Binder rounds on subunit F of a V-type ATP synthase

A single glutamate, standing on a helix beside an exposed β-strand, gave this site its character: charge next to a greasy edge. The target was subunit F of the V-type ATP synthase from a member of the Bacillota, possibly one domain of it. The binder was a nanobody, numbered sequentially along its chain. Every structure here was modelled, and every effect on binding was a computational verdict, drawn from how a structure predictor rated the interface; nothing was measured.

Target sequence: MYSYLISNDESIVQGLKLSGIRGTFSKDRENLRSIFKNTLKDEKIGTVILTEDVSEIVHDLLIEHRKKRKAKPLIVIIPGQGGLRDKDFILRSVKESLGVKID

Starting nanobody: DVQLVESGGGLVQPGGSLRLSCAASGRTFSNYSMGWFRQAPGKEREFVVAISSSGRTYDAVSLEGRFTISRDNAKNTVYLQINSLRPEDTAVYYCASGDSNIIVYGRGPFLYGYWGQGTLVTVSS

The two are predicted to dock like this:
Amino acid sequence: MYSYLISNDESIVQGLKLSGIRGTFSKDRENLRSIFKNTLKDEKIGTVILTEDVSEIVHDLLIEHRKKRKAKPLIVIIPGQGGLRDKDFILRSVKESLGVKID
Amino acid sequence: DVQLVESGGGLVQPGGSLRLSCAASGRTFSNYSMGWFRQAPGKEREFVVAISSSGRTYDAVSLEGRFTISRDNAKNTVYLQINSLRPEDTAVYYCASGDSNIIVYGRGPFLYGYWGQGTLVTVSS
Repeated sequence: MYSYLISNDESIVQGLKLSGIRGTFSKDRENLRSIFKNTLKDEKIGTVILTEDVSEIVHDLLIEHRKKRKAKPLIVIIPGQGGLRDKDFILRSVKESLGVKID
Repeated sequence: DVQLVESGGGLVQPGGSLRLSCAASGRTFSNYSMGWFRQAPGKEREFVVAISSSGRTYDAVSLEGRFTISRDNAKNTVYLQINSLRPEDTAVYYCASGDSNIIVYGRGPFLYGYWGQGTLVTVSS
């Protein structure tokens, strides 16, 4: 199983690729929704990482996922850049989410 | 069956300090992200500060570091320390908890699945 990032911020997608995280960049709302739906169906994907803006775009699908109480995939929502004191918070958030599930 | 109960609100003088508590029942809160939000009359609920399941904290820069979250695992409780209180800090303060299948490091209130009833903080002039 592997982690997959969906983001509307190209710099975040590129930065996390350098850290070995697969992902897709898109600015199109309907494309982002379609990508998210497909990742939920892919049993090889254990963790889906969304930046906050994407989480708003797919909010209704997140509510439905929460209702199902399925263990997988885990959904990890990370902030966009800026507005936080920890300048490395995005990378730290990703590492924490992967480390907590993987010993 | 998750319940979050805030306490510690009240009337306080400008420049004072206050500590709010949020007791969780129905789950062990240390496995989830916990956050504090506030809502002033006529305004939308806004993010204040949060603590991740691993214990890492993050806050809104606009609040100038006056708000600090901490937790006590033995009591299944999170705290909000508010320093240098100002009249504009008058609001209902809400505790919120993440969900087991959605790990939250974000700031949007829609990201949190469980909420307390709120506790009122009034800063008088």

The glutamate is Glu96 of the target. In the starting model, binder residues Ser52, Ser54 and Arg56 from CDR2 and Tyr105 from CDR3 all reached it. CDR3 also paired backbone to backbone with the target strand running from Leu74 to Ile78, while binder Asp59 and Asp99 formed salt bridges with target Arg85 and Arg66. Each round below altered the parent sequence, meaning the best design so far.

1. The first mutation was methionine in place of Arg56, in CDR2. Grafting it onto the parent sequence was predicted to improve the grip on the target, so it was carried forward. Arg56 had bridged to Glu96 but also lay near the like-charged Arg92. Met56 gave up the salt bridge, kept the packing against Phe89, Arg92 and Glu96, and added Ser93. Relief from the repulsion probably outweighed the lost bridge.

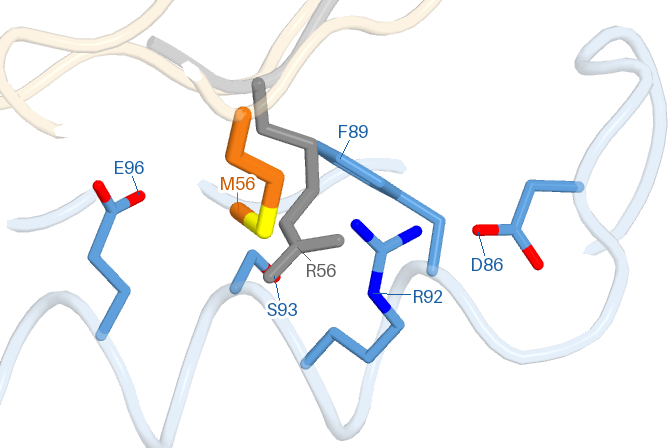
Methionine in place of Arg56 (new side chain orange, old one gray), with target residues Asp86, Phe89, Arg92, Ser93 and Glu96 in blue. Only one of the repeated predictions is pictured each time, with dashes for its possible hydrogen bonds; a bond that most other predictions lack is treated as absent in the text.

2. Next came leucine in place of Phe110, late in CDR3. Against the target, this mutation made for a roughly unchanged binder, by prediction, and the parent sequence stayed as it was. Phe110 had packed against Ser55, Glu56 and His59; Leu110 only grazed His59 and Arg66. Contact was lost without a predicted cost, perhaps because a smaller apolar side chain still suited this rim.

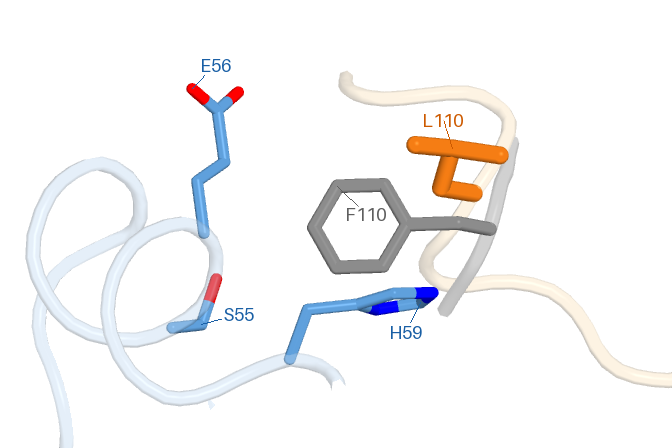
Leucine in place of Phe110, with target residues Ser55, Glu56 and His59.

3. This round put serine in place of Tyr105, in the middle of CDR3. With it, the association of binder and target was predicted to deteriorate badly, and the mutation was dropped. Tyr105 had lain over Val76, Ile78, Phe89, Ser93, Glu96 and Ser97, with a hydrogen bond to Glu96 and a backbone pairing with Ile77. The model could not place Ser105 reliably. A small polar side chain could hardly replace that broad aromatic surface.

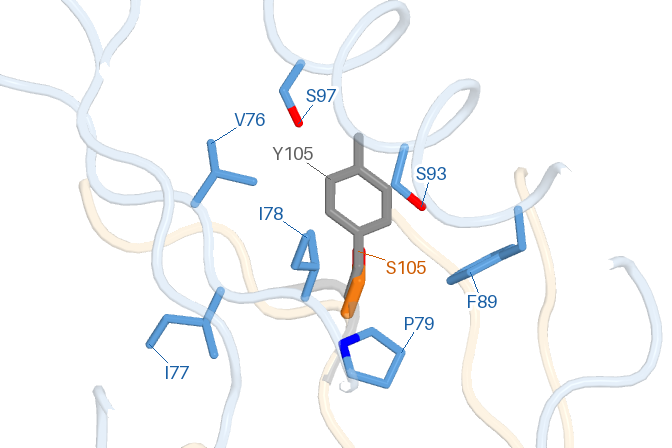
Serine in place of Tyr105, with target residues Val76, Ile77, Ile78, Pro79, Phe89, Ser93 and Ser97.

4. The same position then received isoleucine in place of Tyr105. Against the target, this variant was predicted to perform worse than the parent sequence, which was retained. The backbone pairing with Ile77 survived, but the side chain now met only Pro79 and Ser93, and the hydrogen bond to Glu96 was gone. Binder Asp59 and Val61 also lost packing on Arg85. Greasiness alone apparently did not stand in for the ring and its polar group.

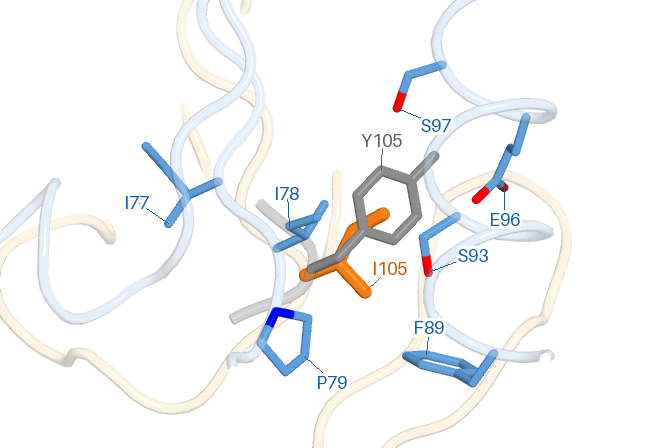
Isoleucine in place of Tyr105, with target residues Ile77, Ile78, Pro79, Phe89, Ser93, Glu96 and Ser97.

5. Three CDR3 mutations came together: arginine in place of Ile103, leucine in place of Tyr105 and glutamate in place of Phe110. The set likely disfavored complex formation strongly, according to the prediction, and was discarded. Ile103 had packed on Leu74 and Val76 and paired with the strand at Ile75 and Ile77. None of the three new residues could be positioned with confidence. Charge facing an apolar strand may have contributed, but the round could not apportion blame.

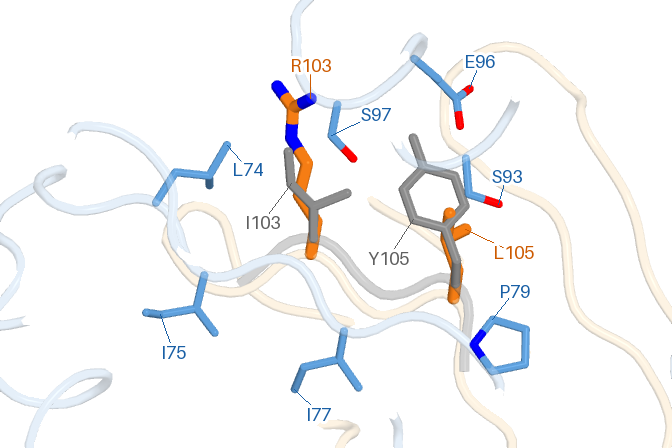
Leucine in place of Tyr105 and arginine in place of Ile103, with target residues Leu74, Ile75, Ile77, Pro79, Ser93, Glu96 and Ser97.

6. Here lysine took the place of Gly106, in CDR3. Grafting it onto the parent sequence was predicted to loosen the grip on the target, and it went no further. Gly106 had made only slight contact with Glu52 and Ile77, whereas Lys106 packed on both. Meanwhile Tyr58 and Arg107 lost their packing on Leu84, and Val61 its backbone bond to Gly83. The added bulk probably disturbed better-placed neighbors.

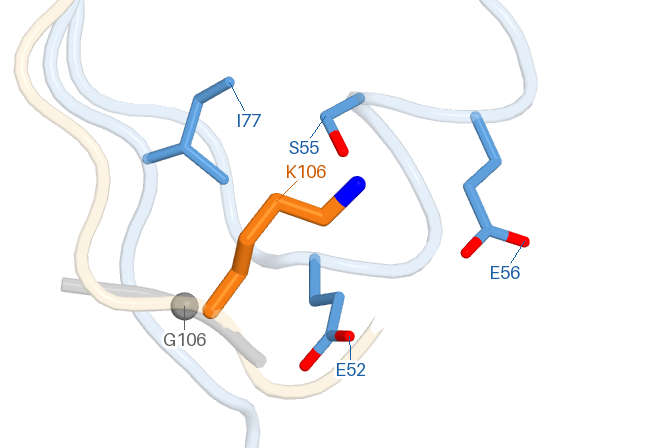
Lysine in place of Gly106, with target residues Glu52, Ser55, Glu56 and Ile77.

7. Glutamate in place of Gly106 followed. Against the target, this mutation made for a much worse binder, by prediction, and the parent sequence stood. Glu106 had no dependable position in the model. With both charges disfavored here, a side chain of any kind may have been the problem, and a negative one near target Glu52 plausibly added repulsion.

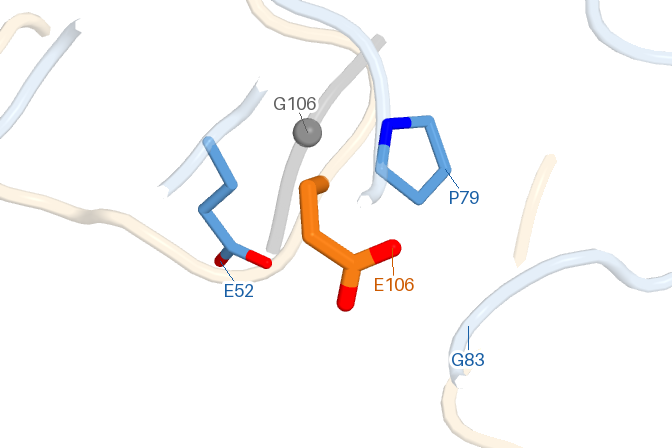
Glutamate in place of Gly106, with target residues Glu52, Pro79 and Gly83.

8. Attention returned to CDR3 with glycine in place of Tyr105. With it, the association was predicted to deteriorate, and the mutation was not kept. Gly105 retained the backbone pairing with Ile77 but nothing else of the tyrosine's contacts. Tyr58 also came away from Leu84, and Val61 from Arg85. The backbone bond alone was apparently not enough.

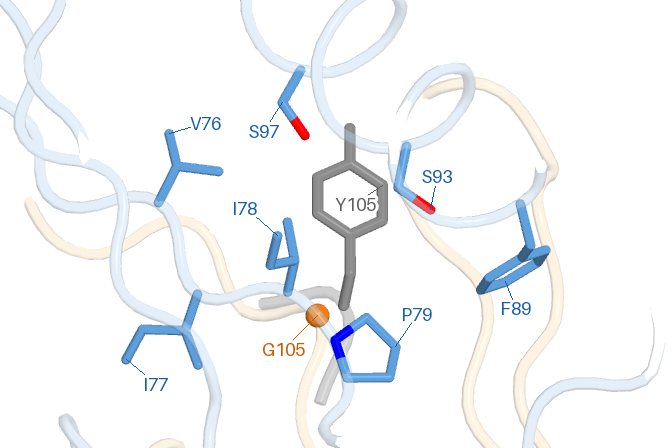
Glycine in place of Tyr105, with target residues Val76, Ile77, Ile78, Pro79, Phe89, Ser93 and Ser97.

9. Another CDR3 trio was tryptophan in place of Asn101, leucine in place of Ile102 and glutamate in place of Leu111. Against the target, the variant was predicted to perform about on par with the parent sequence, which was left alone. Trp101 packed on Leu62 and Arg66 but lost Asn101's pairing with Ile75. Leu102 still covered Ile75 and Ile77. Glu111 packed on Glu52 and Ile77 despite the like charge of Glu52. Gains and losses may have cancelled.

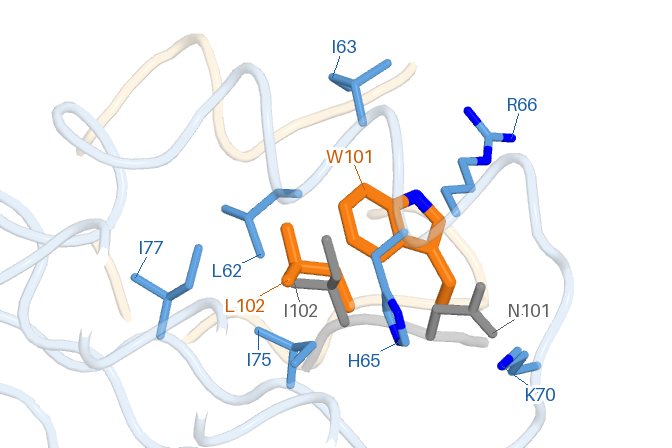
Tryptophan in place of Asn101 and leucine in place of Ile102, with target residues Leu62, Ile63, His65, Arg66, Lys70, Ile75 and Ile77.

10. The next mutation was aspartate in place of Ser100, near the start of CDR3. It likely favored complex formation strongly, by prediction, and joined the parent sequence. Ser100 had no lasting contact, and Asp100 merely brushed Leu74. Nearby, Asn101 now packed on Arg66 and the backbone of Leu111 bonded to it, while Ile102 lost Ile75. These small shifts do not explain so large an effect.

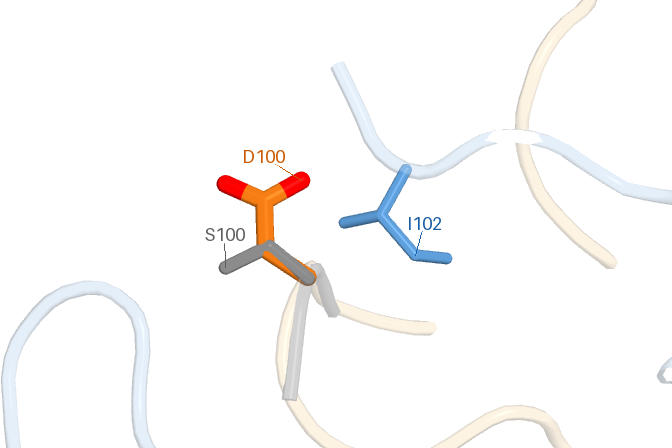
Aspartate in place of Ser100, with target residue Ile102.

11. Glutamine in place of Ile102 was tried next, in CDR3. Grafting it onto the parent sequence was predicted to loosen the grip on the target, so it was set aside. Ile102 had packed on Ile77; Gln102 made only glancing contact with Arg66, Ile75 and Ile77. Asn101 also lost its hydrogen bonds to the backbone of Arg66 and Lys68. A polar side chain probably sat poorly against these isoleucines.

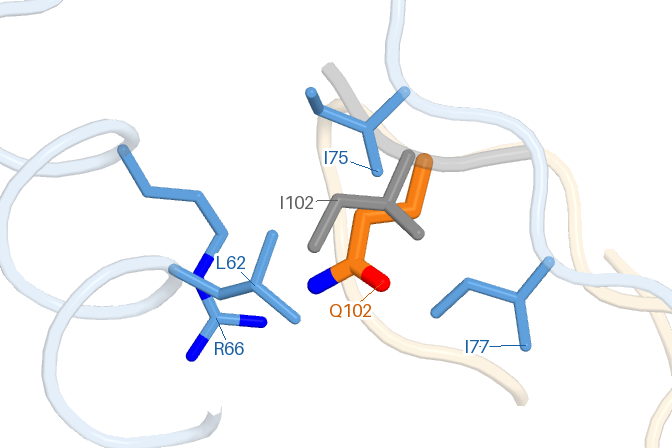
Glutamine in place of Ile102, with target residues Leu62, Arg66, Ile75 and Ile77.

12. Three CDR3 mutations were combined: serine in place of Asp100, restoring the original residue, leucine in place of Val104 and arginine in place of Gly108. Against the target, the set made for a better binder, by prediction, and all three were carried forward. Ser100 now packed on and hydrogen-bonded to Arg66, Leu104 packed on Ile77, and Arg108 formed salt bridges with Asp53 and Glu56. Ser52 lost its bond to Glu96. The new opposite-charge pairing plausibly helped, though no single mutation can take the credit.

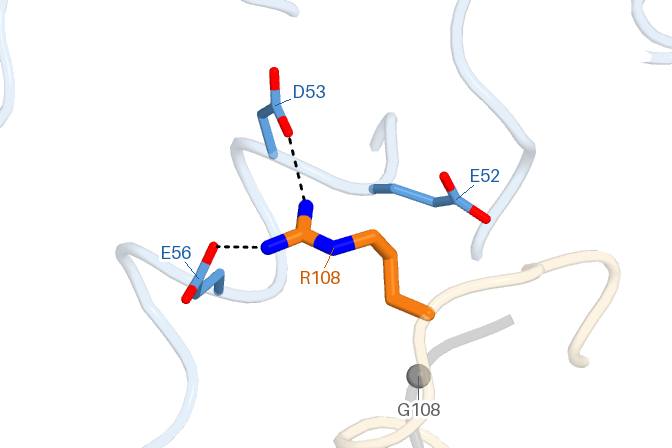
Arginine in place of Gly108, with target residues Glu52, Asp53 and Glu56.

13. Leucine in place of Tyr105 was now tested by itself. With it, the association was predicted to deteriorate badly, and the parent sequence was retained. Leu105 kept the backbone pairing with Ile77 and packing on Ser93, but lost Val76, Ile78 and Phe89. Tyr58 also lost Leu84. As with isoleucine, an aliphatic side chain apparently could not replace the aromatic one.

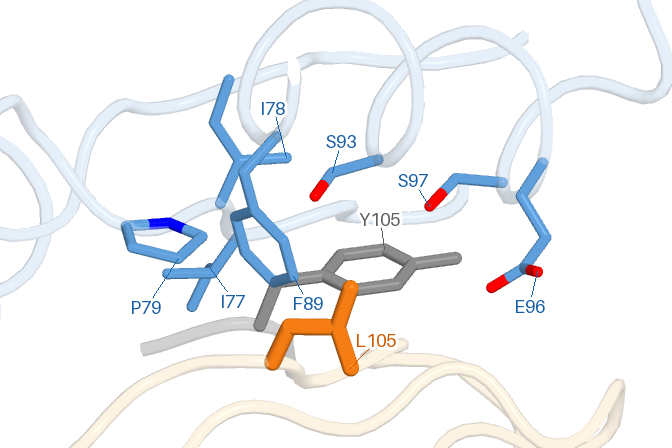
Leucine in place of Tyr105, with target residues Ile77, Ile78, Pro79, Phe89, Ser93, Glu96 and Ser97.

14. This round joined tryptophan in place of Asp59, in CDR2, to tyrosine in place of Asp99 and tyrosine in place of Ile103, both in CDR3. The variant was predicted to perform far worse than the parent sequence and was dropped. Trp59 held no lasting contact where Asp59 had bridged to Arg85. Tyr99 exchanged a salt bridge with Arg66 for a hydrogen bond and packing, and Tyr103 gained Glu96 and Ser97. Losing two acids opposite arginines may have outweighed the gains, but the effects were not separated.

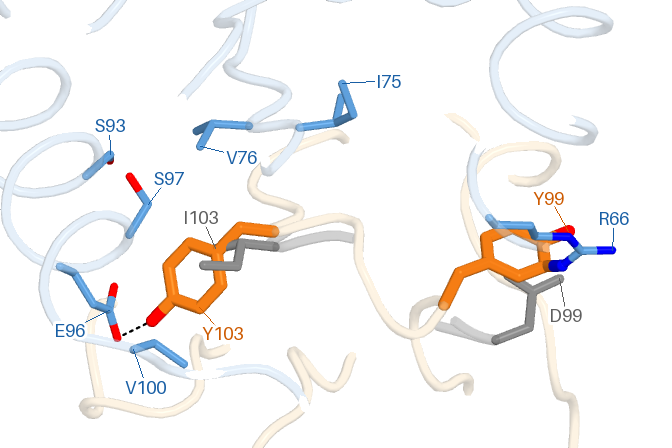
Tyrosine in place of Ile103 and of Asp99, with target residues Arg66, Ile75, Val76, Ser93, Glu96, Ser97 and Val100.

15. A subtler mutation was glutamate in place of Asp59, in CDR2. It likely disfavored complex formation, by prediction, and was not adopted. Glu59 kept the salt bridge, packing and backbone pairing with Arg85; the only listed loss was Arg107's bond to the backbone of Gly80. The contacts barely account for the result, though the longer side chain may have fitted less well.

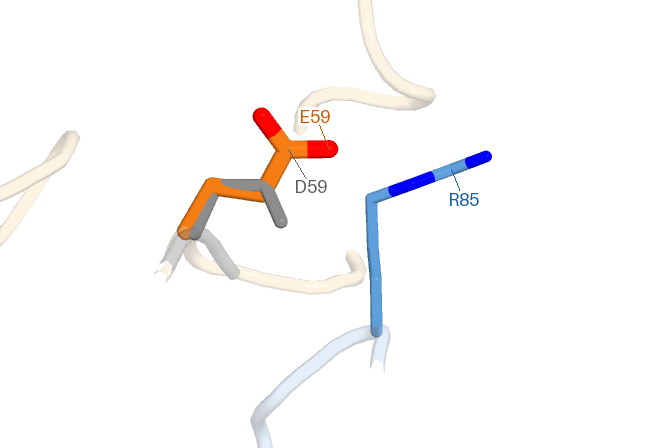
Glutamate in place of Asp59, with target residue Arg85.

16. The last trio, all in CDR3, was tyrosine in place of Asn101, lysine in place of Tyr105 and glycine in place of Phe110. Grafting it onto the parent sequence was predicted to loosen the grip on the target severely, and it was rejected. Tyr101 gained packing on Arg66 and Arg69, and Lys105 a salt bridge with Glu96, but the tyrosine's packing vanished and Gly110 scarcely met His59. The new charge pair apparently did not make up for the lost apolar and aromatic contact.

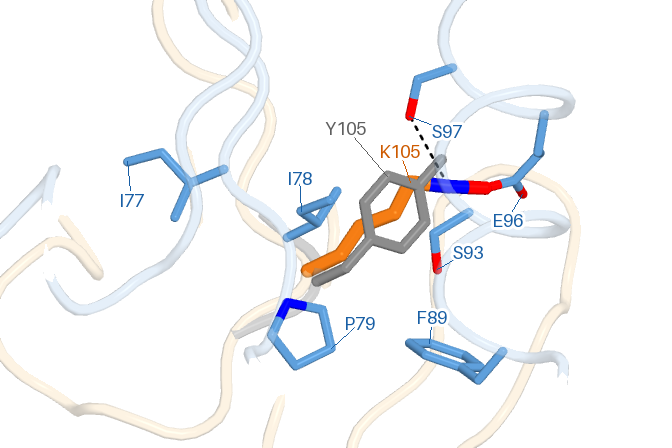
Lysine in place of Tyr105, with target residues Ile77, Ile78, Pro79, Phe89, Ser93, Glu96 and Ser97.

The best design was therefore the product of round 12, predicted to be far better than the start. It differed from it by Met56, Leu104 and Arg108.

Final nanobody: DVQLVESGGGLVQPGGSLRLSCAASGRTFSNYSMGWFRQAPGKEREFVVAISSSGMTYDAVSLEGRFTISRDNAKNTVYLQINSLRPEDTAVYYCASGDSNIILYGRRPFLYGYWGQGTLVTVSS

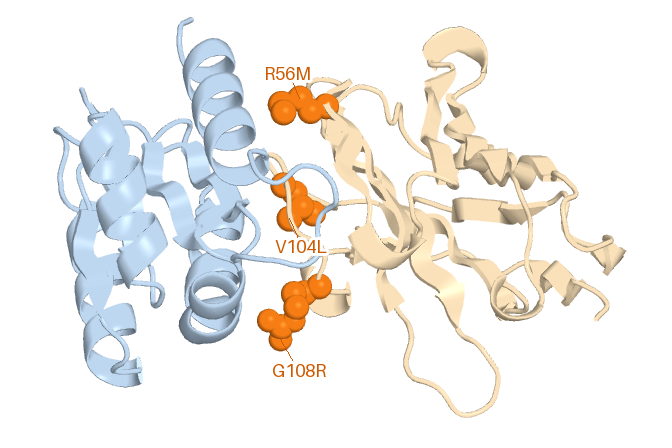
The whole final complex, target pale blue and binder pale orange, with the side chains that differ from the start as orange spheres.

What this target wanted from a binder, as far as the predictions go, was an apolar CDR3 strand along Leu74 to Ile78, framed by well-matched charges. Position 105 carried the most consistent lesson: tyrosine was favored, since serine, isoleucine, glycine and leucine each scored worse alone. Position 102 favored an aliphatic residue over glutamine. Isoleucine at 103 was the safer choice, though its replacements were tested only in groups. Position 106 favored glycine, with lysine and especially glutamate best avoided.

Among the charges, aspartate at 59 was favored opposite Arg85, even over glutamate, and methionine at 56 was favored over an arginine crowding Arg92. Arginine at 108, facing Asp53 and Glu56, and leucine at 104 looked promising, but were tested only together. Position 110 tolerated leucine in place of phenylalanine; glycine and glutamate there appeared only in failing groups. Position 100 remained unsettled: aspartate beat serine alone, yet serine returned in the best design.